# Interface substitutions in a nanobody against a SnoaL-like protein

The target was a SnoaL-like domain-containing protein from Actinomycetes, possibly a single domain of it: MTDTTLPSRDQMRDTVERYLAAISDGTPDQIADLYAPDATVEDPAGTAPHEGRDAIVDFYRPLSVLDRRTRLKDFRATGYTAAFRFEVDVLVPGRCITTAPIDVMTFDASGRITSMRAIWSSEDVHIQDTDQSKEAQ

The starting nanobody, numbered sequentially along its chain, was: EVQLVESGGGVVQPGGSLRLSCAASGSIFILGFMAWYRQAPGKQRELVALIFDDDPANSADSVKGRFTISRVNAKDTVYLQMNSLRPEDTALYYCYMVRLGGIFVEEYWGQGTLVTVSS

In silico complex, binder last:
Amino acid sequence: MTDTTLPSRDQMRDTVERYLAAISDGTPDQIADLYAPDATVEDPAGTAPHEGRDAIVDFYRPLSVLDRRTRLKDFRATGYTAAFRFEVDVLVPGRCITTAPIDVMTFDASGRITSMRAIWSSEDVHIQDTDQSKEAQ
Amino acid sequence: EVQLVESGGGVVQPGGSLRLSCAASGSIFILGFMAWYRQAPGKQRELVALIFDDDPANSADSVKGRFTISRVNAKDTVYLQMNSLRPEDTALYYCYMVRLGGIFVEEYWGQGTLVTVSS
């Protein structure tokens, strides 16, 4: 019986933290680099998956023009699976739009993402008027 | 590509009513929120009302009780019912729609429809 087929919890957490950093400040290609070659993305969970690198890059492309910030709120992991709660602030003129999904990711033994399912609905989105300019980069 | 088309603006006396409508071209279903903004001459654009998916509508304090946003499920069409209109409601009214993913926002703006409240 082999003893090295699972990622460690620390590897999964490290990948999740790099993922959220790339959501904040990275490119779609940098995000896709965290995924295994034939990985899948469902957003929201239960919709048709985006399969493989090209589809995953295309899925993340809208981030390229957004001013966004992320925060990890909770993390749990078992086996090759992690679930994490996080927030994304998207700053637009006069408003901050915050989404608060829970993602479920699976990982290969090297800590690359093999699947991601984003769990959220309208209840997990908040819009906040800002009287201050938060658009300074 | 989604384009938003507003209609229903016009000239009305104080105390009157108008109903604005906004439709997304191309029959694109918008998963997110829909809103109306307005911009009076010399002022910044301000949120008037918004509706998120099927959840309760919200109106700005300045129009609360007078303006009601609503949505028609058959199409991505949003309405603004404006009652008890006042001269300070005179503005160019813009439709605004947001398509959301778990981590991204796609904004769409209409060209605006003019509402003039004058005696």
């Amino acid at each position: 019986m082999t003893d090295t087929t699972l990622p460690s919890r620390d590897q999964m957490r490290d990948t999740v933290e790099r993922y959220l950093a790339a959501i904040s400040d990275g490119t779609p290609d940098q995000i896709a680099d965290l995924y295994a070659p034939d990985a899948t993305v469902e957003d929201p969970a239960g919709t048709a998956p985006h399969e493989g690198r090209d589809a995953i890059v295309d899925f993340y492309r809208p981030l390229s023009v957004l001013d966004r910030r992320t925060r990890l709120k909770d993390f749990r992991a078992t086996g090759y699976t992690a679930a994490f709660r996080f927030e994304v602030d998207v700053l637009v003129p006069g408003r901050c739009i915050t989404t608060a999904p829970i993602d479920v990711m699976t990982f290969d033994a090297s800590g690359r993402i093999t699947s991601m399912r984003a769990i959220w609905s309208s209840e997990d989105v908040h819009i906040q008027d800002t009287d201050q300019s938060k658009e300074a980069q | 590509e989604v384009q938003l088309v507003e209609s229903g603006g016009g000239v009305v006396q104080p105390g009157g009513s108008l109903r604005l409508s906004c439709a997304a071209s191309g029959s694109i279903f918008i998963l997110g929120f829909m809103a109306w903004y307005r911009q009076a001459p010399g002022k910044q654009r301000e949120l008037v009302a918004l509706i998120f998916d099927d959840d309760p509508a919200n109106s700005a304090d300045s129009v609360k009780g007078r303006f009601t946003i609503s949505r028609v499920n058959a199409k991505d069409t949003v309405y603004l019912q404006m009652n008890s209109l006042r001269p300070e409601d005179t503005a160019l009214y813009y439709c605004y729609m947001v398509r959301l993913g778990g981590i991204f926002v796609e904004e769409y703006w209409g060209q605006g429809t003019l509402v003039t409240v004058s005696s």

All structures and effects on binding described here were computational predictions rather than measurements.

## Phe33Leu and Phe104Trp

The first candidate altered two aromatic residues of the binder. Phe33, in CDR1, lay against target Ile97 and Ile127, and Phe104, in CDR3, against target Phe59 and Pro62. Introducing Phe33Leu and Phe104Trp was predicted to leave binding intact, and the starting design remained the parent sequence. The smaller Leu33 kept only Ile127, while Trp104 added target Leu63 and a hydrogen bond to the Phe59 backbone. The changes may have offset each other.

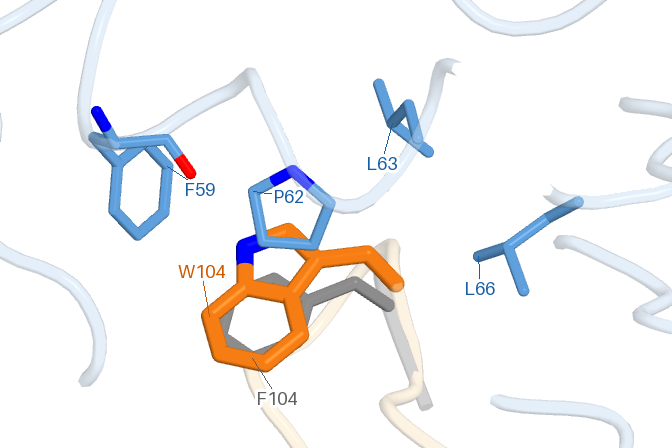
Phe104Trp, with the old side chain in gray, the new one in orange, and target Phe59, Pro62, Leu63 and Leu66 in blue. In every panel, a dashed line is a polar contact in that particular model; the text counts only contacts that most of the models share.

## Asp53Glu and Gly102Ile

Asp53, in CDR2, grazed target Ser122, and the backbone of Gly102, in CDR3, hydrogen-bonded to target Asp43 and Thr99. In the Asp53Glu and Gly102Ile mutant, predicted binding was diminished, and the candidate was dropped. It could not be placed reliably on the target. A branched hydrocarbon may suit the polar surroundings of Asp43 poorly, although the substitutions were not tested separately.

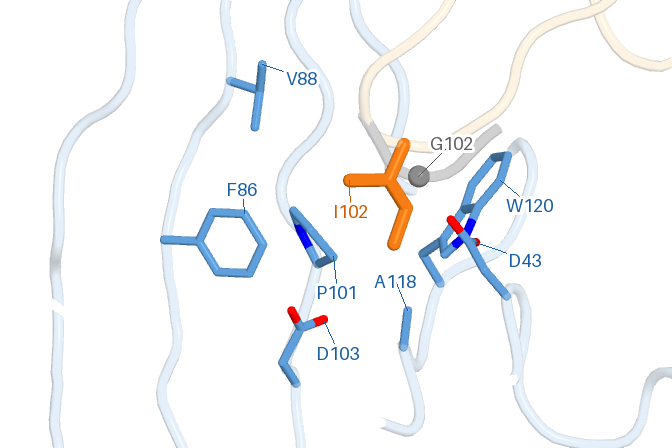
Gly102Ile among target Asp43, Phe86, Pro101, Asp103 and Trp120.

## Gly102His and Phe104Tyr

Gly102His put a polar ring where only backbone had met target Asp43 and Thr99, and Phe104Tyr added a hydroxyl near target Phe59 and Pro62. The pair was computed to be binding-neutral and was not retained. His102 hydrogen-bonded to target Asp43 and Asp103 and reached Pro101, Ala118 and Trp120, while Tyr104 added target Leu63. Position 102 evidently had room for a polar side chain, but losing its backbone bonds may have cancelled the benefit.

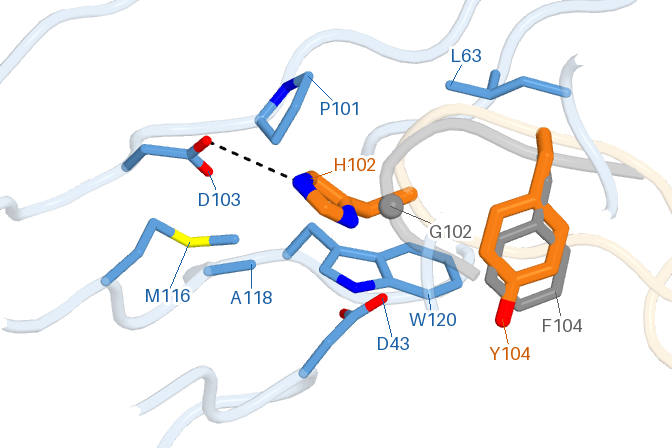
Gly102His and Phe104Tyr with target Asp43, Leu63, Asp103 and Trp120.

## Gly102Ser and Ile103Val

Next to Gly102 and its backbone bonds, binder Ile103 sat among target Tyr60, Leu63 and Phe86. Introducing Gly102Ser and Ile103Val was predicted to raise binding, and this candidate became the parent sequence.

Ser102 kept the backbone bonds to target Asp43 and Thr99, added a side-chain hydrogen bond to Asp43, and touched target Pro101 and Trp120. Val103 gave up Leu63 but met target Ile23 and Val88 alongside Tyr60 and Phe86. A small hydroxyl probably complemented the carboxylate without displacing the loop, and valine may have seated better in the hydrophobic pocket. Either could account for the gain.

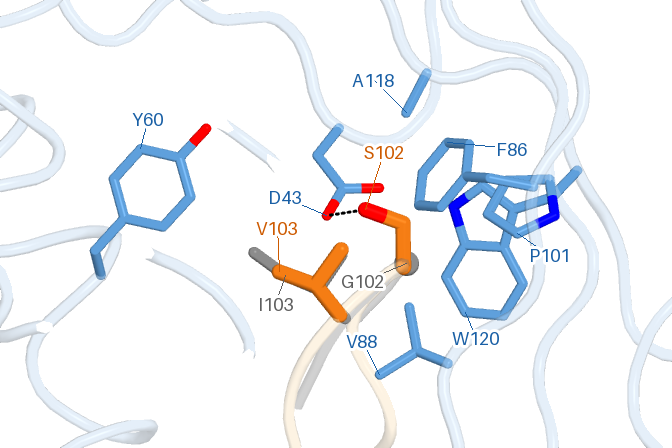
Gly102Ser and Ile103Val with target Asp43, Tyr60, Phe86, Val88 and Trp120.

## Leu31Pro and Leu100Ala

Leu31, in CDR1, contacted target Trp120 and Ser122, and Leu100, in CDR3, contacted target Ile97, Trp120 and Val125. With Leu31Pro and Leu100Ala, modelled binding was preserved, and the parent sequence stood. Pro31 kept the same partners, whereas Ala100 only brushed Trp120. New contacts elsewhere, including a hydrogen bond from framework Tyr37 to the backbone of target Pro93, may have compensated.

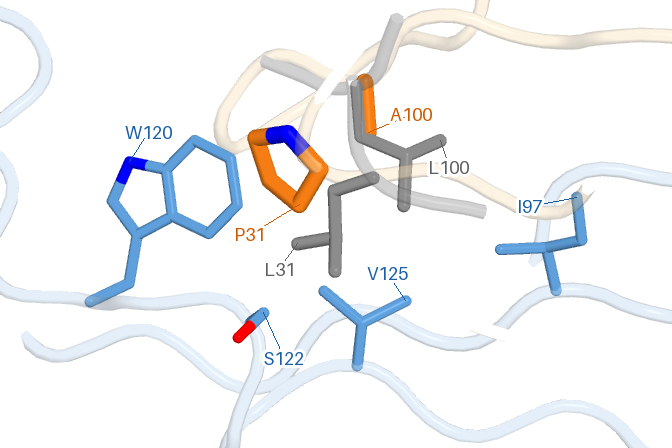
Leu31Pro and Leu100Ala beside target Ile97, Trp120, Ser122 and Val125.

## Asn58His and Leu100Val

Asn58, in CDR2, lay just within reach of target Arg95, while Leu100 covered the target's Ile97, Trp120 and Val125. Asn58His with Leu100Val was binding-neutral in the prediction and was not carried forward. His58 stayed peripheral, Val100 lost Ile97, and binder Asp53 gained a hydrogen bond to target Ser122. In this parent sequence, the full length of leucine seemed dispensable.

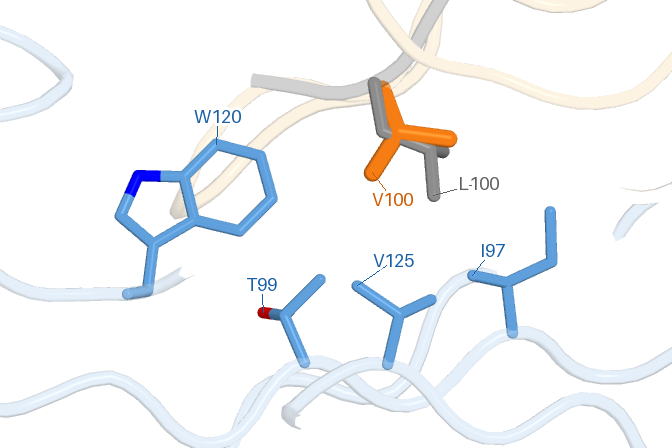
Leu100Val beside target Ile97, Thr99, Trp120 and Val125.

## Phe52Asn and Val105Pro

Phe52, in CDR2, rested against target Arg95 and Ile127, and Val105, in CDR3, against target Leu66 and Val90. Introducing Phe52Asn and Val105Pro was expected to lower binding, so neither was kept. No dependable arrangement of the complex emerged. Asparagine removed a broad nonpolar face and proline restricted the loop backbone, and either might have been responsible.

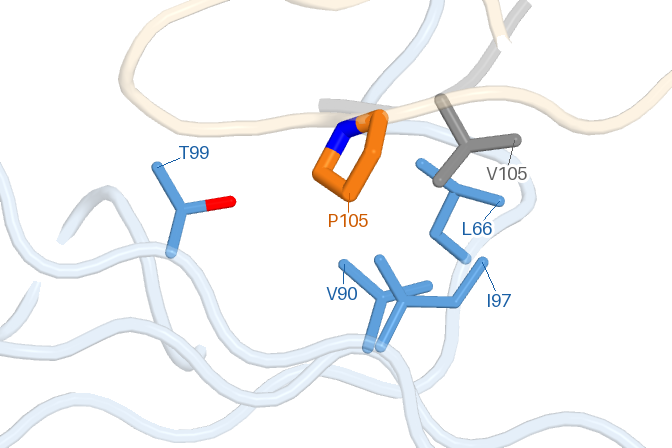
Val105Pro near target Leu66, Val90, Ile97 and Thr99.

## Asp53Leu and Asn58Tyr

The binder's Asp53 and Asn58 made only glancing contact with target Ser122 and Arg95, respectively. The Asp53Leu and Asn58Tyr mutant preserved predicted binding without displacing the parent sequence. Leu53 settled against Ser122 as binder Leu31 lost that contact, and Tyr58 remained marginal. Extra hydrophobic bulk at these edge positions apparently offered little.

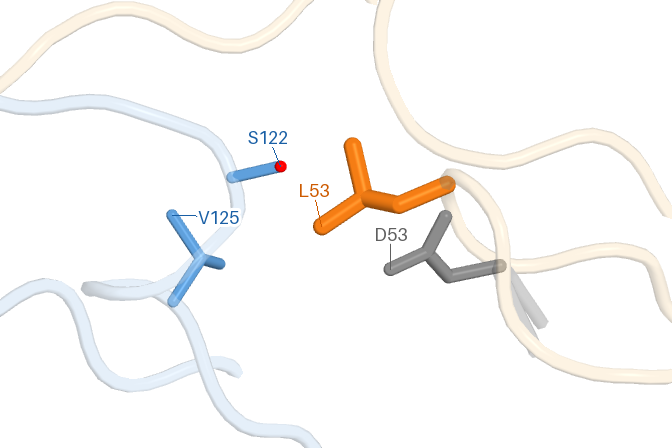
Asp53Leu beside target Ser122 and Val125.

## Phe104Gly and Val105Ala

Phe104Gly removed the ring that lay on target Phe59, Pro62 and Leu63, and Val105Ala trimmed the side chain touching target Leu66 and Val90. The pair was a large predicted gain for binding and was adopted into the parent sequence.

Both new residues only skimmed the target, so their own contacts did not explain the result. Elsewhere, framework Tyr37 met target Pro93 and hydrogen-bonded to its backbone, and framework Leu47 reached target Arg95. A slimmer, more flexible CDR3 may have let the body of the nanobody settle against the target.

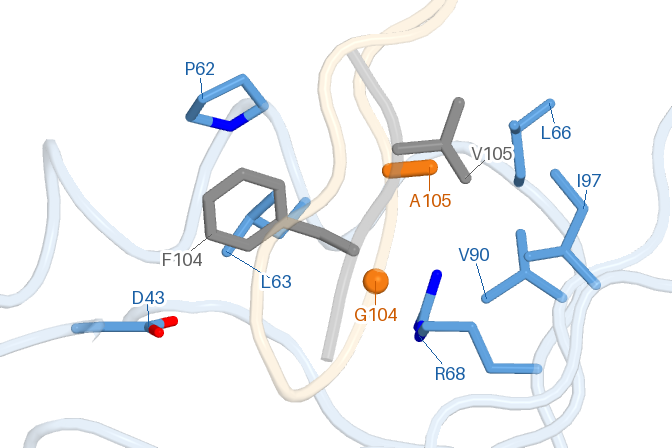
Phe104Gly and Val105Ala with target Pro62, Leu63, Leu66, Arg68 and Val90.

## Phe33Tyr and Asp53Gly

Binder Phe33 now touched target Val92, Ile97 and Ile127, and Asp53 hydrogen-bonded to target Ser122. Introducing Phe33Tyr and Asp53Gly left computed binding intact, and the parent sequence was unchanged. Tyr33 kept the ring's contacts and added target Arg95, while Gly53 had no lasting partner. The bond to Ser122 was either worth little or balanced by the gains.

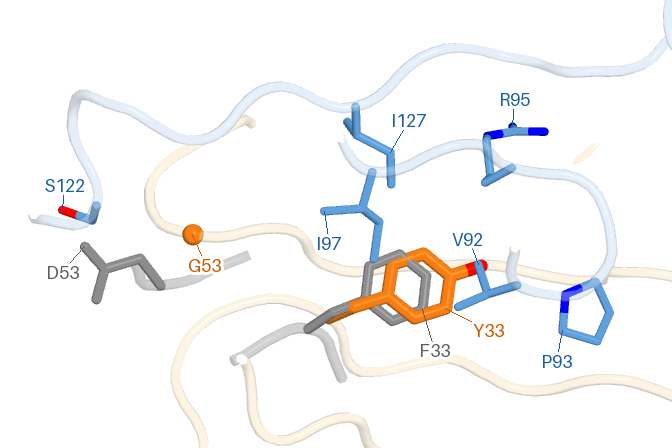
Phe33Tyr and Asp53Gly with target Val92, Arg95, Ile97, Ser122 and Ile127.

## Phe52Tyr and Val103Leu

Binder Phe52 spanned target Ser122, Val125 and Ile127, and Val103 occupied the pocket of target Ile23, Tyr60, Phe86 and Val88. In the Phe52Tyr and Val103Leu mutant, predicted binding was sharply diminished, and the candidate was rejected. Tyr52 retained only Ile127, its neighbor Asp53 lost Ser122, and Leu103 exchanged Val88 for target Leu63. The hydroxyl may have dislodged CDR2, or the longer leucine may have fitted the pocket less well.

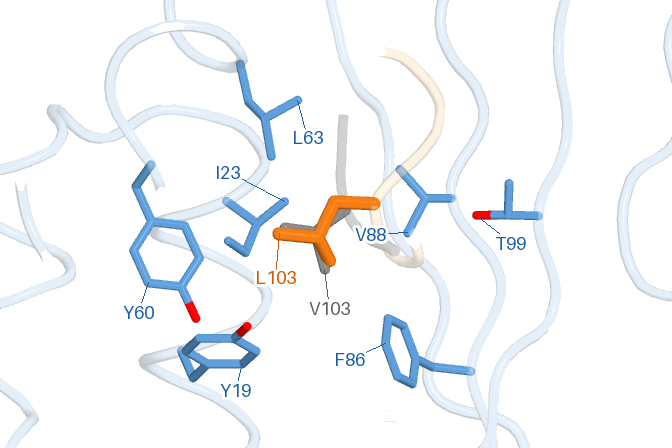
Val103Leu among target Ile23, Tyr60, Leu63, Phe86 and Val88.

## Leu31Ser and Phe33Tyr

Within CDR1, Leu31 lay on target Trp120 and Ser122, and Phe33 on target Val92, Ile97 and Ile127. Leu31Ser with Phe33Tyr was a modelled gain for binding and gave the new parent sequence.

The contacts offered no clear reason. Ser31 made no persistent contact, Tyr33 touched only Ile97 and Ile127, and binder Ser102 lost its backbone bond to target Thr99. Phe33Tyr had been neutral alongside Asp53Gly, but neither CDR1 substitution was tested alone, so the gain belonged to the pair.

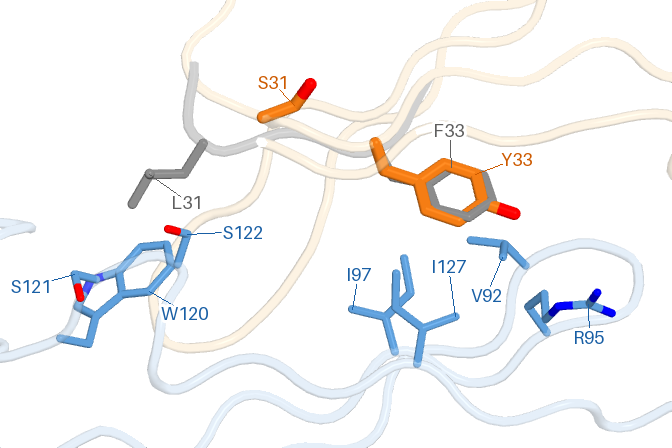
Leu31Ser and Phe33Tyr with target Val92, Ile97, Trp120, Ser122 and Ile127.

## Phe52Ile and Tyr96Ile

The ring of binder Phe52 covered target Ser122, Val125 and Ile127, while Tyr96, at the base of CDR3, met target Val92 and Pro93. Introducing Phe52Ile and Tyr96Ile was predicted to lower binding greatly, and both were discarded. The binder's position was too uncertain for contacts to be read. Branched isoleucine perhaps could not replace a flat ring at one or both sites.

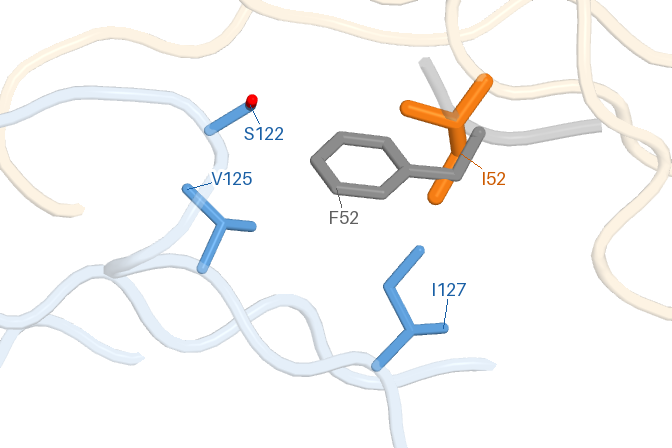
Phe52Ile, overlaid on the pose of the parent sequence, with target Ser122, Val125 and Ile127.

## Ala105Val and Glu106Leu

In CDR3, Ala105 lightly touched target Pro62, Leu63, Leu66 and Val90, and Glu106 leaned on Pro62. With Ala105Val and Glu106Leu, computed binding was severely diminished, and the parent sequence stood. No well-defined complex was obtained. Restoring valine may have undone the advantage of a slim loop, although replacing the charged glutamate could also have mattered.

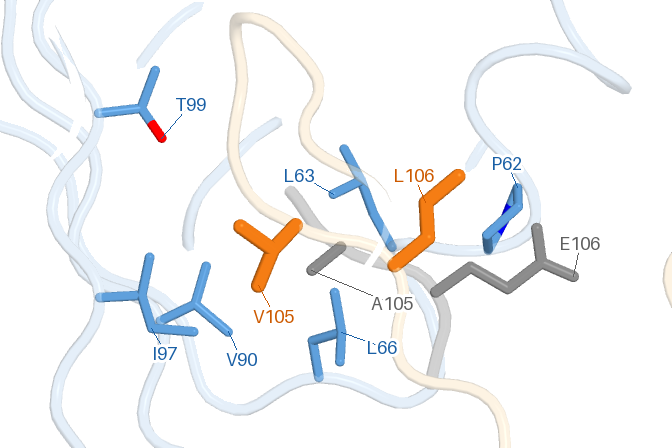
Ala105Val and Glu106Leu near target Pro62, Leu63, Leu66 and Val90.

## Leu100Ile and Ser102Gly

Binder Leu100 contacted target Ile97, Trp120 and Val125, while Ser102 hydrogen-bonded to target Asp43 and touched Pro101 and Trp120. Leu100Ile with Ser102Gly was a large predicted loss for binding and was not kept. Gly102 retained only the backbone bond to Asp43, neither new residue reached Trp120, and binder Val103 lost target Val88. Since Ala100 and Val100 had been tolerated earlier, removal of the serine was the likelier cause, though it was not isolated.

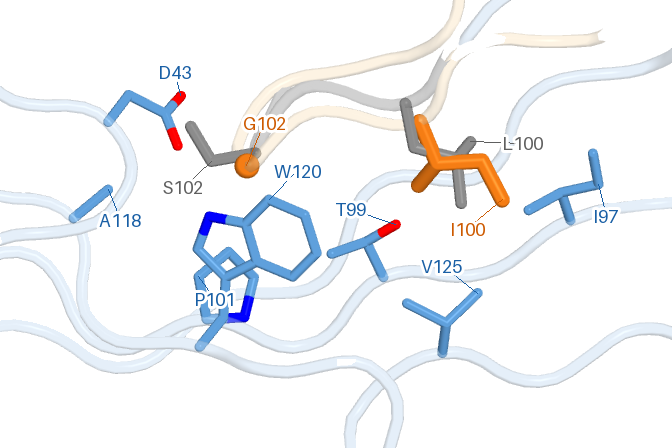
Leu100Ile and Ser102Gly with target Asp43, Ile97, Pro101, Trp120 and Val125.

## Tyr33Trp and Leu100Ser

The binder's Tyr33 and Leu100 shared target Ile97, the former also touching target Ile127 and the latter Trp120 and Val125. Introducing Tyr33Trp and Leu100Ser was expected to lower binding markedly, and the candidate was set aside. Its placement was unreliable. The larger indole may have crowded this hydrophobic surface, or serine may have been too polar for it.

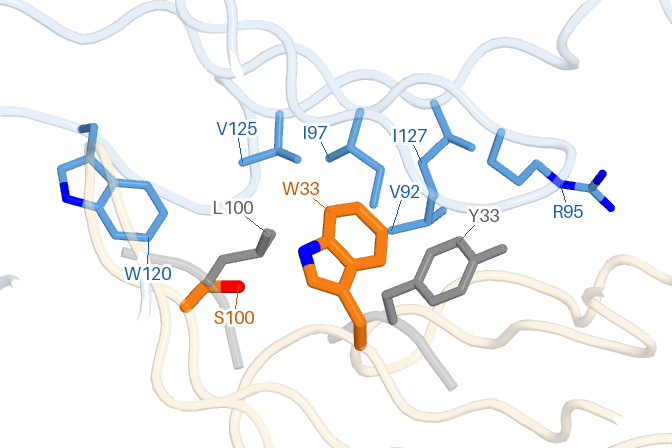
Tyr33Trp and Leu100Ser with target Ile97, Trp120, Val125 and Ile127.

## Gly104Trp and Ala105Pro

Binder Gly104 and Ala105 made only faint contacts, around target Leu63 and Val90. Gly104Trp with Ala105Pro was a large computed loss for binding, and the small residues stayed. Trp104 lay against target Phe59, Pro62 and Leu63, and Pro105 against target Val90 and Ile97. However, binder Tyr37 lost its hold on target Pro93, and Tyr33 lost Ile97. Tryptophan had been tolerated in place of phenylalanine, but here a bulkier, stiffer loop seemingly gained local contact at the framework's expense.

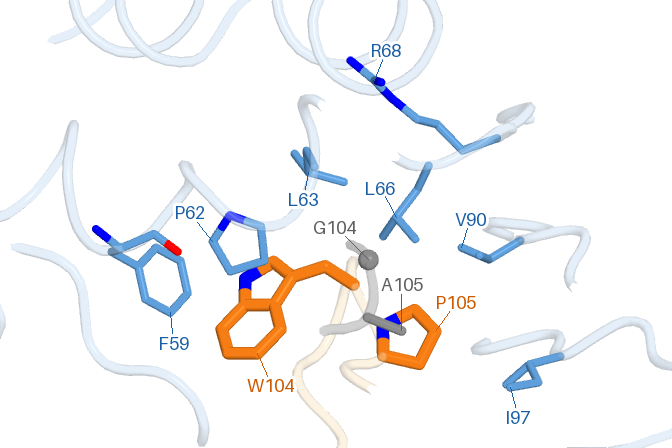
Gly104Trp and Ala105Pro with target Phe59, Pro62, Leu63, Val90 and Ile97.

## Val103Ile and Glu106Met

Binder Val103 sat among target Ile23, Tyr60, Phe86 and Val88, and Glu106 lay beside target Pro62. In the Val103Ile and Glu106Met mutant, predicted binding was greatly diminished, and neither substitution was retained. No trustworthy geometry was available to explain this. The result fitted a pocket sized for valine, but equally a need for glutamate at position 106.

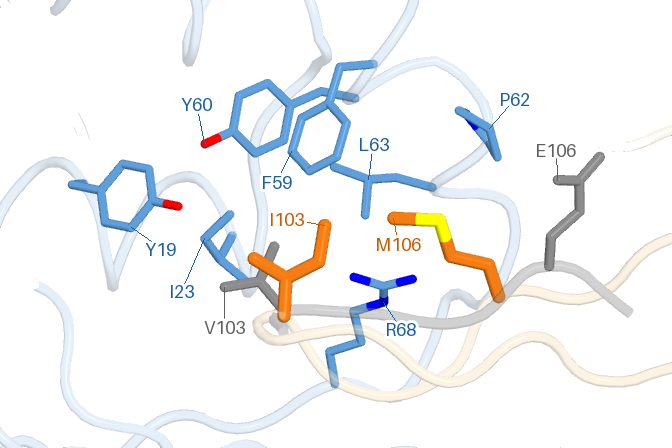
Val103Ile and Glu106Met with target Ile23, Tyr60, Pro62, Leu63 and Arg68.

## The resulting design and the target's preferences

The best design overall carried Leu31Ser, Phe33Tyr, Gly102Ser, Ile103Val, Phe104Gly and Val105Ala. Its interface was modelled with confidence, and its predicted binding was far better than that of the starting nanobody.

Its sequence was: EVQLVESGGGVVQPGGSLRLSCAASGSIFISGYMAWYRQAPGKQRELVALIFDDDPANSADSVKGRFTISRVNAKDTVYLQMNSLRPEDTALYYCYMVRLGSVGAEEYWGQGTLVTVSS

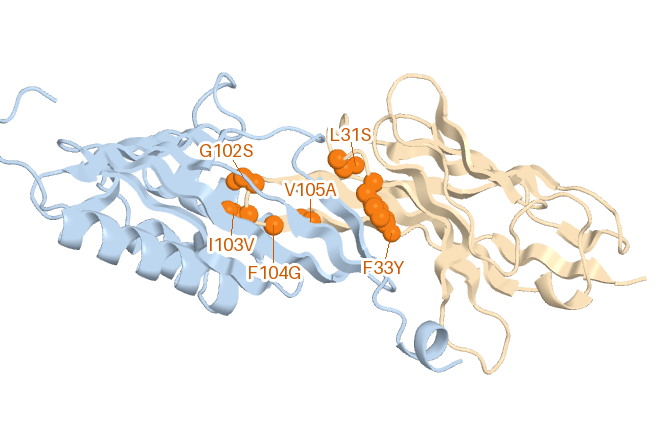
The whole final complex, with the target in pale blue, the binder in pale orange, and side chains that differ from the start as orange spheres.

The predictions favored a compact CDR3, with a small hydrogen-bonding serine at 102 facing target Asp43 and a valine at 103 in the pocket of target Ile23, Tyr60, Phe86 and Val88. Minimal residues at 104 and 105 went together with framework contact on target Pro93 and Arg95. Around this core, the preferred design placed Phe52, Tyr33 and a nonpolar residue at 100 over the target's Ile97, Trp120, Val125 and Ile127, and Tyr96 against target Val92 and Pro93. Binder positions 31, 53 and 58 appeared more permissive.

The predictions disfavored candidates that replaced binder Phe52, Tyr96 or Glu106, enlarged Val103, put isoleucine or glycine at 102, paired Trp33 with Ser100, or brought bulk or proline to 104 and 105. Because substitutions came in pairs, each of these preferences remained an inference. Overall, the predictions favored side chains that let CDR3 and the framework meet the target together over larger ones that added only local contact.